# Editing a nanobody against a DUF7718 domain-containing protein

The target is a DUF7718 domain-containing protein from a Chloroflexota bacterium.

Target sequence: MKSSREPRRSERFVMTLTLDDEILVHLQRESGAVVKFSVQYRARIRGEWRPIVRFDTAHQHAHKDVCYPDGTQETQELELDNYGIALTHALRDVKMQWEFYRERYERWQNGT

Starting nanobody, numbered sequentially like the target: QVQLVESGGGSVQAGGSLRLSCAASGSIGIILEMGWYRQAPGKQRELVAAINFFGSTEYADFVKGRFTISRDNAKNTVYLQMNSLKPEDTAVYYCKAEVLSLSGSGRFYDYWGQGTQVTVSS

Predicted starting complex, target first:
Amino acid sequence: MKSSREPRRSERFVMTLTLDDEILVHLQRESGAVVKFSVQYRARIRGEWRPIVRFDTAHQHAHKDVCYPDGTQETQELELDNYGIALTHALRDVKMQWEFYRERYERWQNGT
Amino acid sequence: QVQLVESGGGSVQAGGSLRLSCAASGSIGIILEMGWYRQAPGKQRELVAAINFFGSTEYADFVKGRFTISRDNAKNTVYLQMNSLKPEDTAVYYCKAEVLSLSGSGRFYDYWGQGTQVTVSS
């Protein structure tokens, strides 16, 4: 149902990939438009949940953060001006590539 | 520019089963949610079951346990397995999809099918 004075809508989703792997999504929309989002893949590694990859619209543009075990991040600007398009990219990317992201994180961790 | 086509409706005796299908086609995007609604004569359209992009399902209280929603992502198709049908389940069943469209401005749109009749006789 949509009203003529539709407020902003805040939504949270969890996609359970395995017992140790999840995608967390926060989505904010207004009148059908995406105004803010975050999409995070996190994994349970050595008993603790760790952020592995995050896409979000912090600082008023879409970007991707690749997270490392030492707490550092590599940031990639997405050059996607439409947040709906950016959200679509983020959801497809994480759903298709989460195993690769986990493997990279674990390889880094085991090499330190 | 998403088209939804329902199939699988028909007539059955009380206690019987039907399986509804809804196939989505058209422009590329993310189908955030697909689901089934029903409308009996003189009643408002009401949610029956929904399944989202993330695999979470929702069921109306009156159908929980008797109906199961599922999807085949390769075919962009959702199914409603309807068991233990009652005369009260008689209605037109409509497929709904909530789509994040890549056309135009990347907005969410709702799409509806034309409906399929389910009739459950005593």
């Amino acid at each position: 149902m949509k009203s003529s004075r539709e407020p902003r809508r805040s939504e949270r989703f969890v996609m359970t990939l395995t017992l140790d792997d999840e995608i967390l999504v926060h989505l904010q929309r207004e009148s059908g438009a995406v105004v803010k989002f975050s999409v995070q893949y996190r994994a349970r590694i050595r008993g603790e949940w760790r952020p592995i990859v995050r896409f979000d619209t912090a600082h008023q543009h879409a970007h991707k953060d690749v997270c490392y075990p030492d707490g550092t991040q590599e940031t990639q600007e997405l050059e996607l001006d439409n947040y709906g398009i950016a959200l679509t990219h983020a959801l497809r990317d994480v759903k298709m590539q989460w195993e690769f992201y986990r493997e990279r994180y674990e390889r880094w961790q085991n090499g330190t | 520019q998403v088209q939804l086509v329902e199939s699988g409706g028909g007539s059955v005796q009380a206690g019987g089963s039907l399986r509804l299908s809804c196939a989505a086609s058209g422009s590329i995007g993310i189908i955030l949610e697909m689901g089934w609604y029903r409308q009996a004569p003189g009643k408002q359209r009401e949610l029956v079951a929904a399944i989202n992009f993330f695999g979470s399902t929702e069921y109306a209280d009156f159908v929980k346990g008797r109906f199961t929603i599922s999807r085949d992502n390769a075919k962009n198709t959702v199914y409603l397995q309807m068991n233990s049908l009652k005369p009260e389940d008689t209605a037109v069943y409509y497929c709904k999809a909530e789509v994040l469209s890549l056309s135009g401005s990347g907005r969410f749109y709702d799409y509806w099918g034309q409906g399929t009749q389910v009739t459950v006789s005593s």

All structures and binding effects here are computed, not measured.

## Step 1: F54I

In the binder's CDR2, F54 rests against target M15 and L91. What happens when isoleucine replaces it?

Prediction: The variant ranks lower than the starting design, which remains the current lead. No reliable binding pose emerges. The smaller, branched side chain may fit this hydrophobic patch less well.

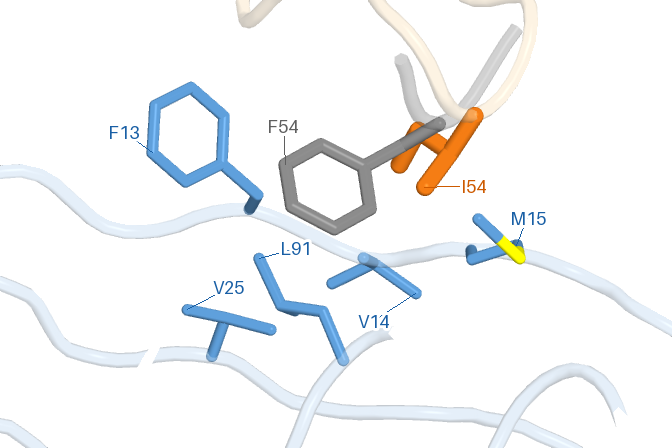
F54I overlaid on the earlier pose, with the old side chain gray, the new one orange and target residues, including F13, M15 and L91, blue. Throughout, dashed lines are the polar contacts of just the one model drawn; the text follows the consensus of the predictions, so the two can differ.

## Step 2: S105N and R107T

In CDR3, binder S105 hydrogen-bonds through its backbone to target N82, while binder R107 bonds to the backbone of target S31 and lies against G32 and A33. How do asparagine and threonine compare?

Prediction: Together they are predicted to weaken binding and are dropped. Their contacts are uncertain. Threonine may be too short to reach S31, but neither edit is tested alone.

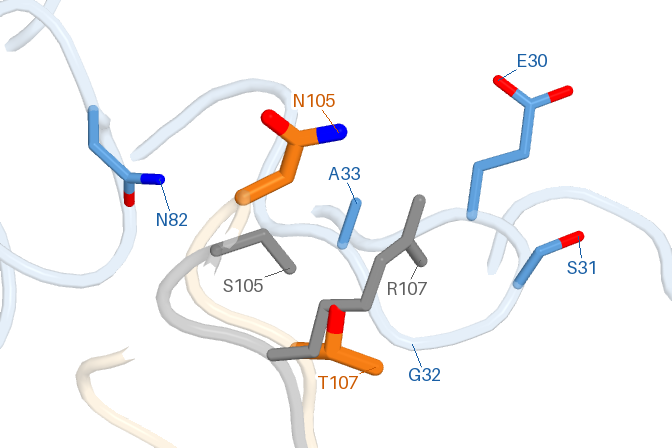
S105N and R107T overlaid on the earlier pose, near target S31, G32, A33 and N82.

## Step 3: G106E and F108T

Binder G106 grazes target N82 and G84. Its CDR3 neighbor F108 sits against target L27, R29 and V34 and shares a backbone hydrogen bond with G32. What do glutamate and threonine do here?

Prediction: This pair scores below the current lead and cannot be placed reliably. Losing the aromatic ring could empty a hydrophobic site, or replacing glycine could strain the loop.

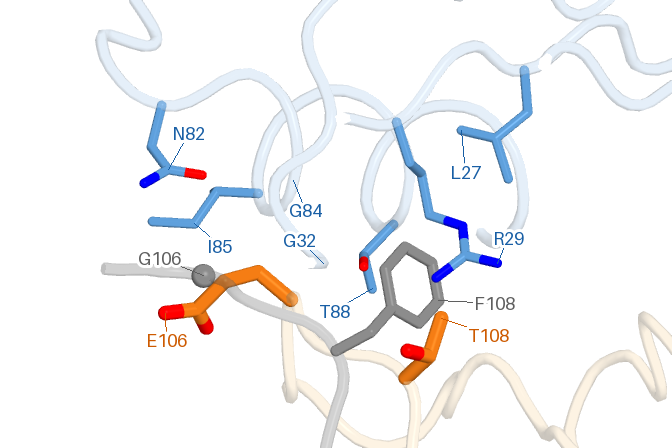
G106E and F108T with target L27, R29, G32, N82 and G84.

## Step 4: I30L and L100N

Binder I30 in CDR1 touches target T88 and R92, and binder L100 in CDR3 meets G84, L87 and T88 on the same helix. What follows from leucine at 30 and asparagine at 100?

Prediction: The edits are predicted to destabilize the complex, so neither stays. No dependable pose is found. A polar amide may suit the surface around L87 poorly, though the altered branching at 30 could also matter.

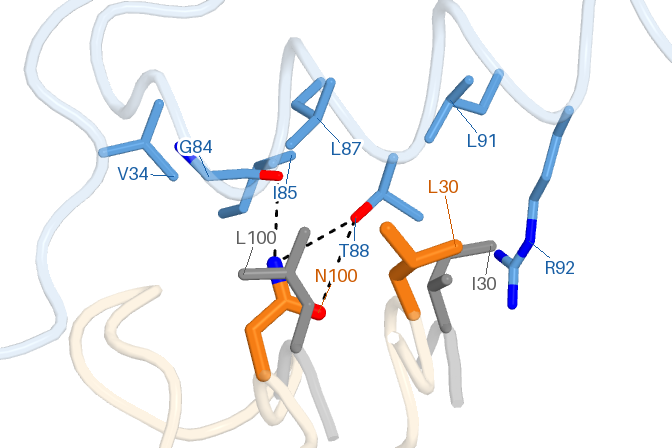
I30L and L100N beside target G84, L87, T88 and R92.

## Step 5: L100F and G106K

Binder L100 contacts target G84, L87 and T88, while binder G106 brushes N82 and G84. What if they become phenylalanine and lysine?

Prediction: Binding is predicted to diminish, and the current lead stands. The pose is unresolved, but either larger side chain might crowd the start of the target helix.

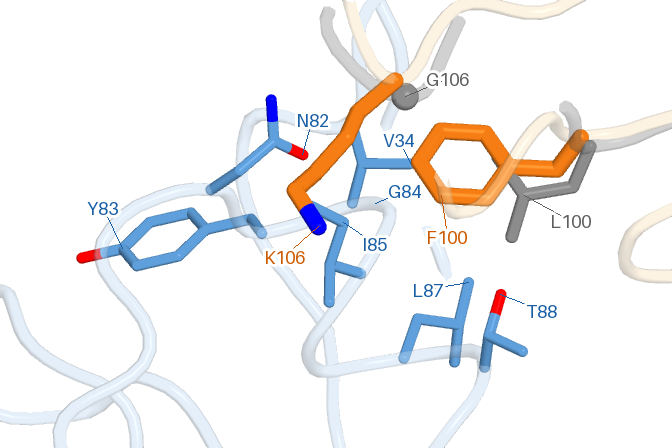
L100F and G106K overlaid on the earlier pose, near target N82, G84, L87 and T88.

## Step 6: G29E and S56E

The backbone of binder G29 in CDR1 hydrogen-bonds to target R92, and binder S56 in CDR2 just reaches target V14. How do two glutamates fare?

Prediction: They rank lower and are set aside, with no trustworthy pose. Although glutamate could in principle pair with R92, its bulk or charge may be awkward at either site.

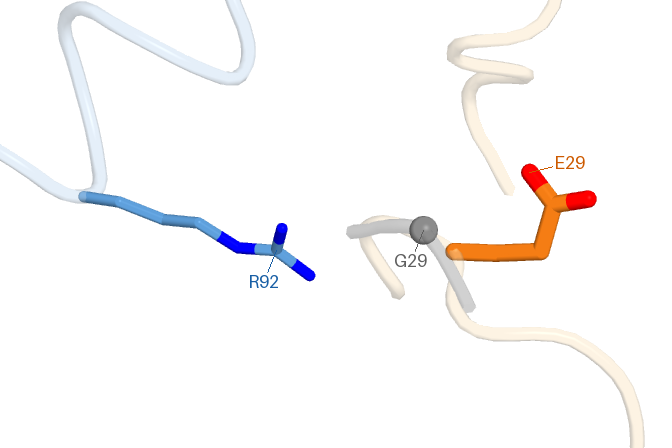
G29E overlaid on the earlier pose beside target R92.

## Step 7: E98Y

Binder E98 in CDR3 forms a salt bridge with target R29. What is the effect of tyrosine?

Prediction: Tyrosine is predicted to weaken binding and is not kept. Its placement is unclear. A bulky ring is plausibly a poorer partner for R29 than a compact polar group.

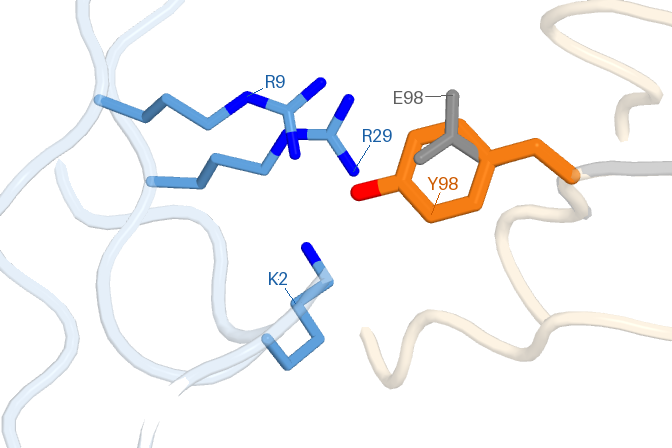
E98Y overlaid on the earlier pose with target K2, R9 and R29.

## Step 8: F54Y and E98D

Binder F54 lies against target M15 and L91, and binder E98 pairs with target R29. What comes of adding a hydroxyl to the first and shortening the second?

Prediction: The variant scores below the current lead and has no well-defined pose. The hydroxyl may be hard to bury, or aspartate may meet R29 at a poor distance; the effects cannot be separated.

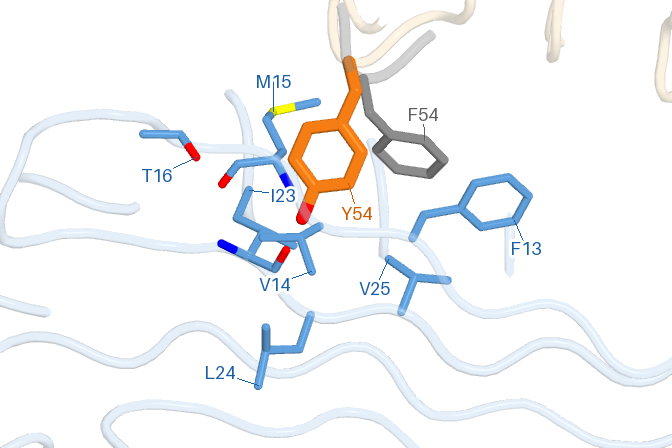
F54Y overlaid on the earlier pose near target F13, M15 and V25.

## Step 9: F54S

What happens if binder F54, with its ring against target M15 and L91, shrinks to serine?

Prediction: Serine is predicted to destabilize the complex, leaving the starting design in front. No firm pose results, perhaps because this version of the binder relies on the ring's hydrophobic contact.

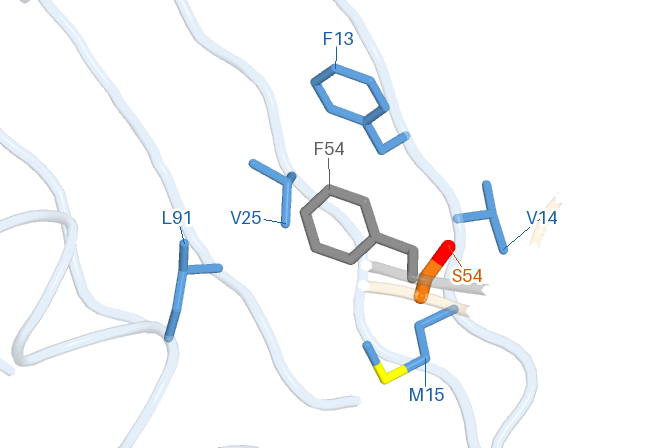
F54S overlaid on the earlier pose near target F13, M15 and L91.

## Step 10: S105D

Binder S105 makes a backbone hydrogen bond to target N82. How does aspartate perform there?

Prediction: S105D ranks far higher and becomes the current lead. The N82 bond persists. Binder I28 gains a backbone bond to target R92, binder I30 trades R92 for L87, and binder L100 leaves L87 and T88. Aspartate may favor a useful loop shape or complement the target's basic residues, but its own contacts do not explain the gain.

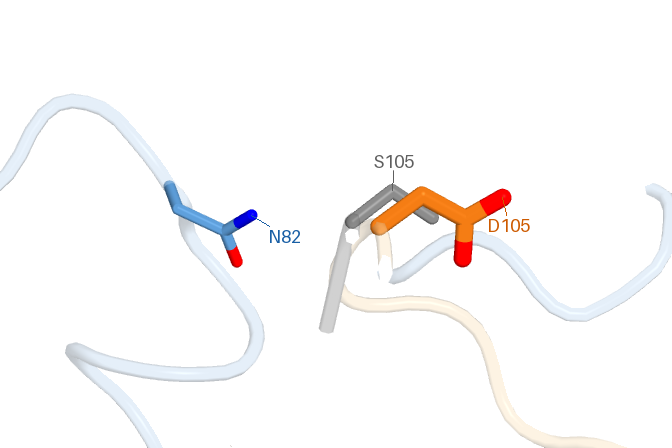
S105D beside target N82.

## Step 11: E58N

Binder E58 in CDR2 has no lasting contact with the target. What does asparagine change?

Prediction: Binding is predicted to diminish sharply, so E58 stays. N58 also lacks a steady partner, while binder F108 picks up target L87. These contacts leave the drop unexplained; losing a negative charge could matter at a distance.

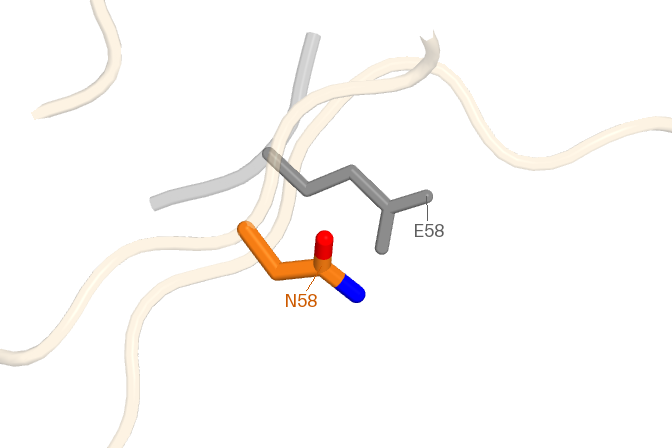
E58N, with no target residue close enough to draw.

## Step 12: F54N

In the current lead, binder F54 nestles against target F13, M15 and V25. What if it becomes asparagine?

Prediction: The variant ranks about level and is not adopted. The binder takes a different pose, with N54 hydrogen-bonding to the backbone of target R12. That bond to the strand may offset the lost hydrophobic contact.

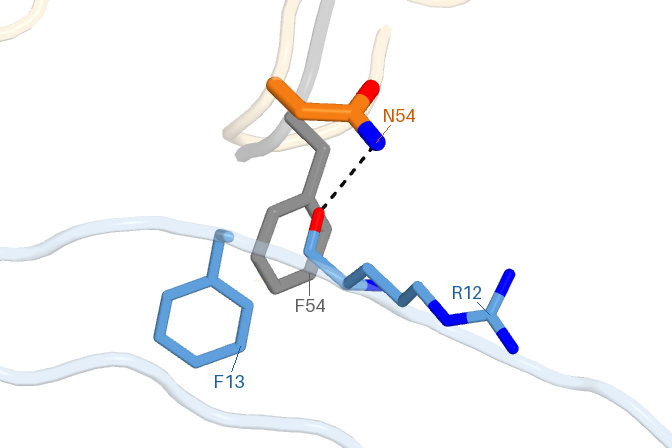
F54N near target R12 and F13, with the old binder overlaid on the new pose.

## Step 13: E98N and V99I

Binder E98 now forms salt bridges with target R9 and R29, while binder V99 has no steady target partner. How do asparagine and isoleucine fare?

Prediction: The pair is predicted to strengthen binding, and both edits join the current lead. N98 hydrogen-bonds to R29, I99 makes no lasting contact, and binder G29 loses its backbone bond to target R92. A neutral amide apparently suffices beside R29, though either edit could supply the gain.

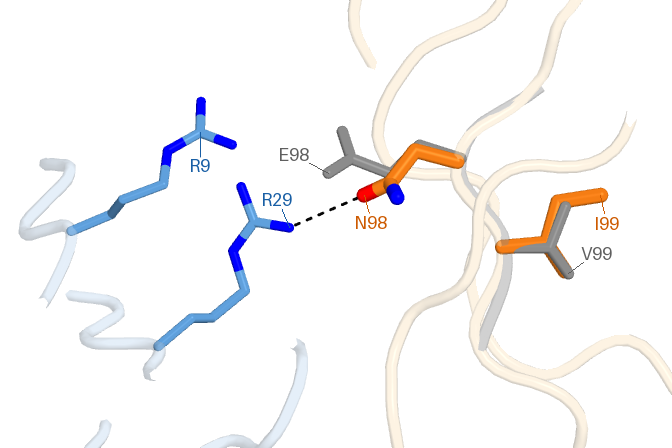
E98N and V99I with target R9 and R29.

## Step 14: F53L and D105S

Binder F53 in CDR2 leans on target M15 and L91, and the backbone of binder D105 bonds to target N82. What follows from leucine at 53 and a return to serine at 105?

Prediction: This combination scores far below the current lead, without a reliable pose. Undoing S105D probably contributes, given step 10, so the cost of F53L itself is unknown.

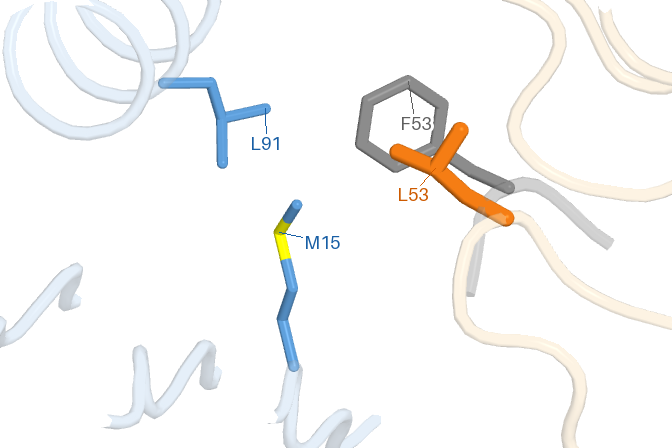
F53L beside target M15 and L91.

## Step 15: I28T and L102Y

Binder I28 in CDR1 makes a backbone bond to target R92, and binder L102 in CDR3 touches target T88. What do threonine and tyrosine bring?

Prediction: They are predicted to destabilize the complex greatly and are discarded. T28 only skims R92, and Y102 has no steady contact. Binder I30 loses target L87, while binder F54 gains L91. Either edit may loosen the fit along the helix.

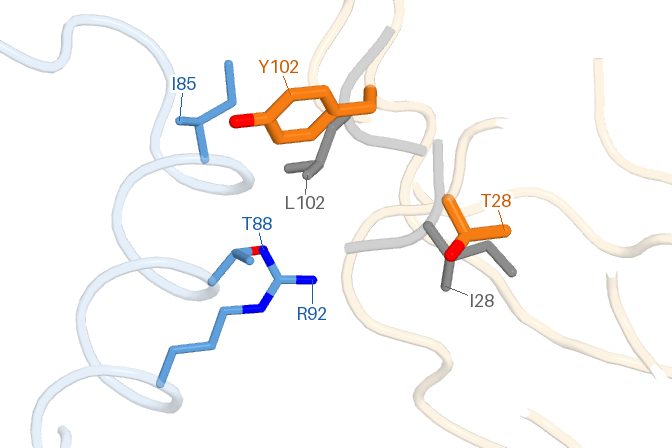
I28T and L102Y with target I85, T88 and R92.

## Step 16: G29S and F54N

Binder G29 lightly touches target T88 and R92, while binder F54 rests on F13, M15 and V25. How do serine and asparagine act together?

Prediction: The pair is predicted to boost binding and is carried forward. In a shifted pose, S29 touches and hydrogen-bonds to T88, and N54 lies against F13. Binder I30 and F53 also gain target F13, and binder L32 gains R29. Binder I28 loses its R92 bond, and I30 leaves L87 and T88. Since F54N alone is about neutral in step 12, serine's new bond may help, but the background differs and the edits may cooperate.

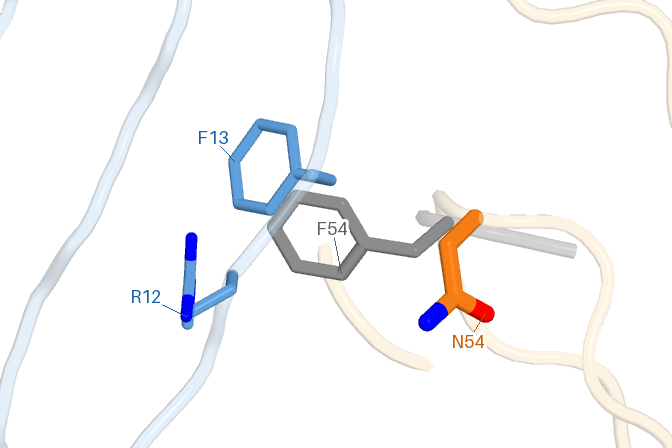
F54N near target R12 and F13, with the previous binder laid onto the new pose.

## G29S, F54N, E98N, V99I and S105D together

The best design overall carries these edits, ranks far higher than the start and has a confidently predicted interface.

Final sequence: QVQLVESGGGSVQAGGSLRLSCAASGSISIILEMGWYRQAPGKQRELVAAINFNGSTEYADFVKGRFTISRDNAKNTVYLQMNSLKPEDTAVYYCKANILSLSGDGRFYDYWGQGTQVTVSS

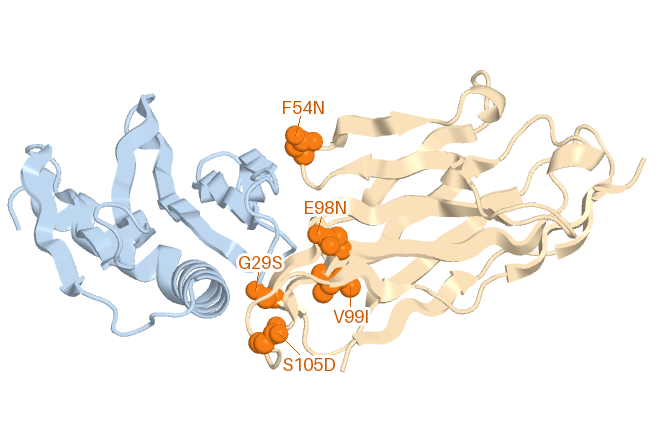
The final complex, with the target pale blue, the binder pale orange and side chains that differ from the start as orange spheres.

## What this target wants from a binder

The predictions favor hydrophobic contact across the target's strands and helix. Binder I30, L32 and F53 gather around target F13, with I30 and F53 also covering M15. Binder L100 meets target L87, and aromatic F108 lies against target L27, R29 and V34. Support for these side chains comes from modelled contacts and paired edits only.

Around them, the predictions favor compact polar residues: binder S29 for target T88, binder N98 for target R29 and, most clearly, aspartate at binder 105 beside target N82. The long binder R107 reaches the backbone of target S31, and binder E58 is worth keeping despite having no steady contact. Position 54 depends on context, with phenylalanine preferred over isoleucine or serine at the start and asparagine accepted in later, altered poses.

The predictions argue against tyrosine at 98 and asparagine at 58. Less certainly, they disfavor charged replacements for G106, glutamate at 29, threonine at 107 or 108, asparagine or phenylalanine at 100, and I28T combined with L102Y.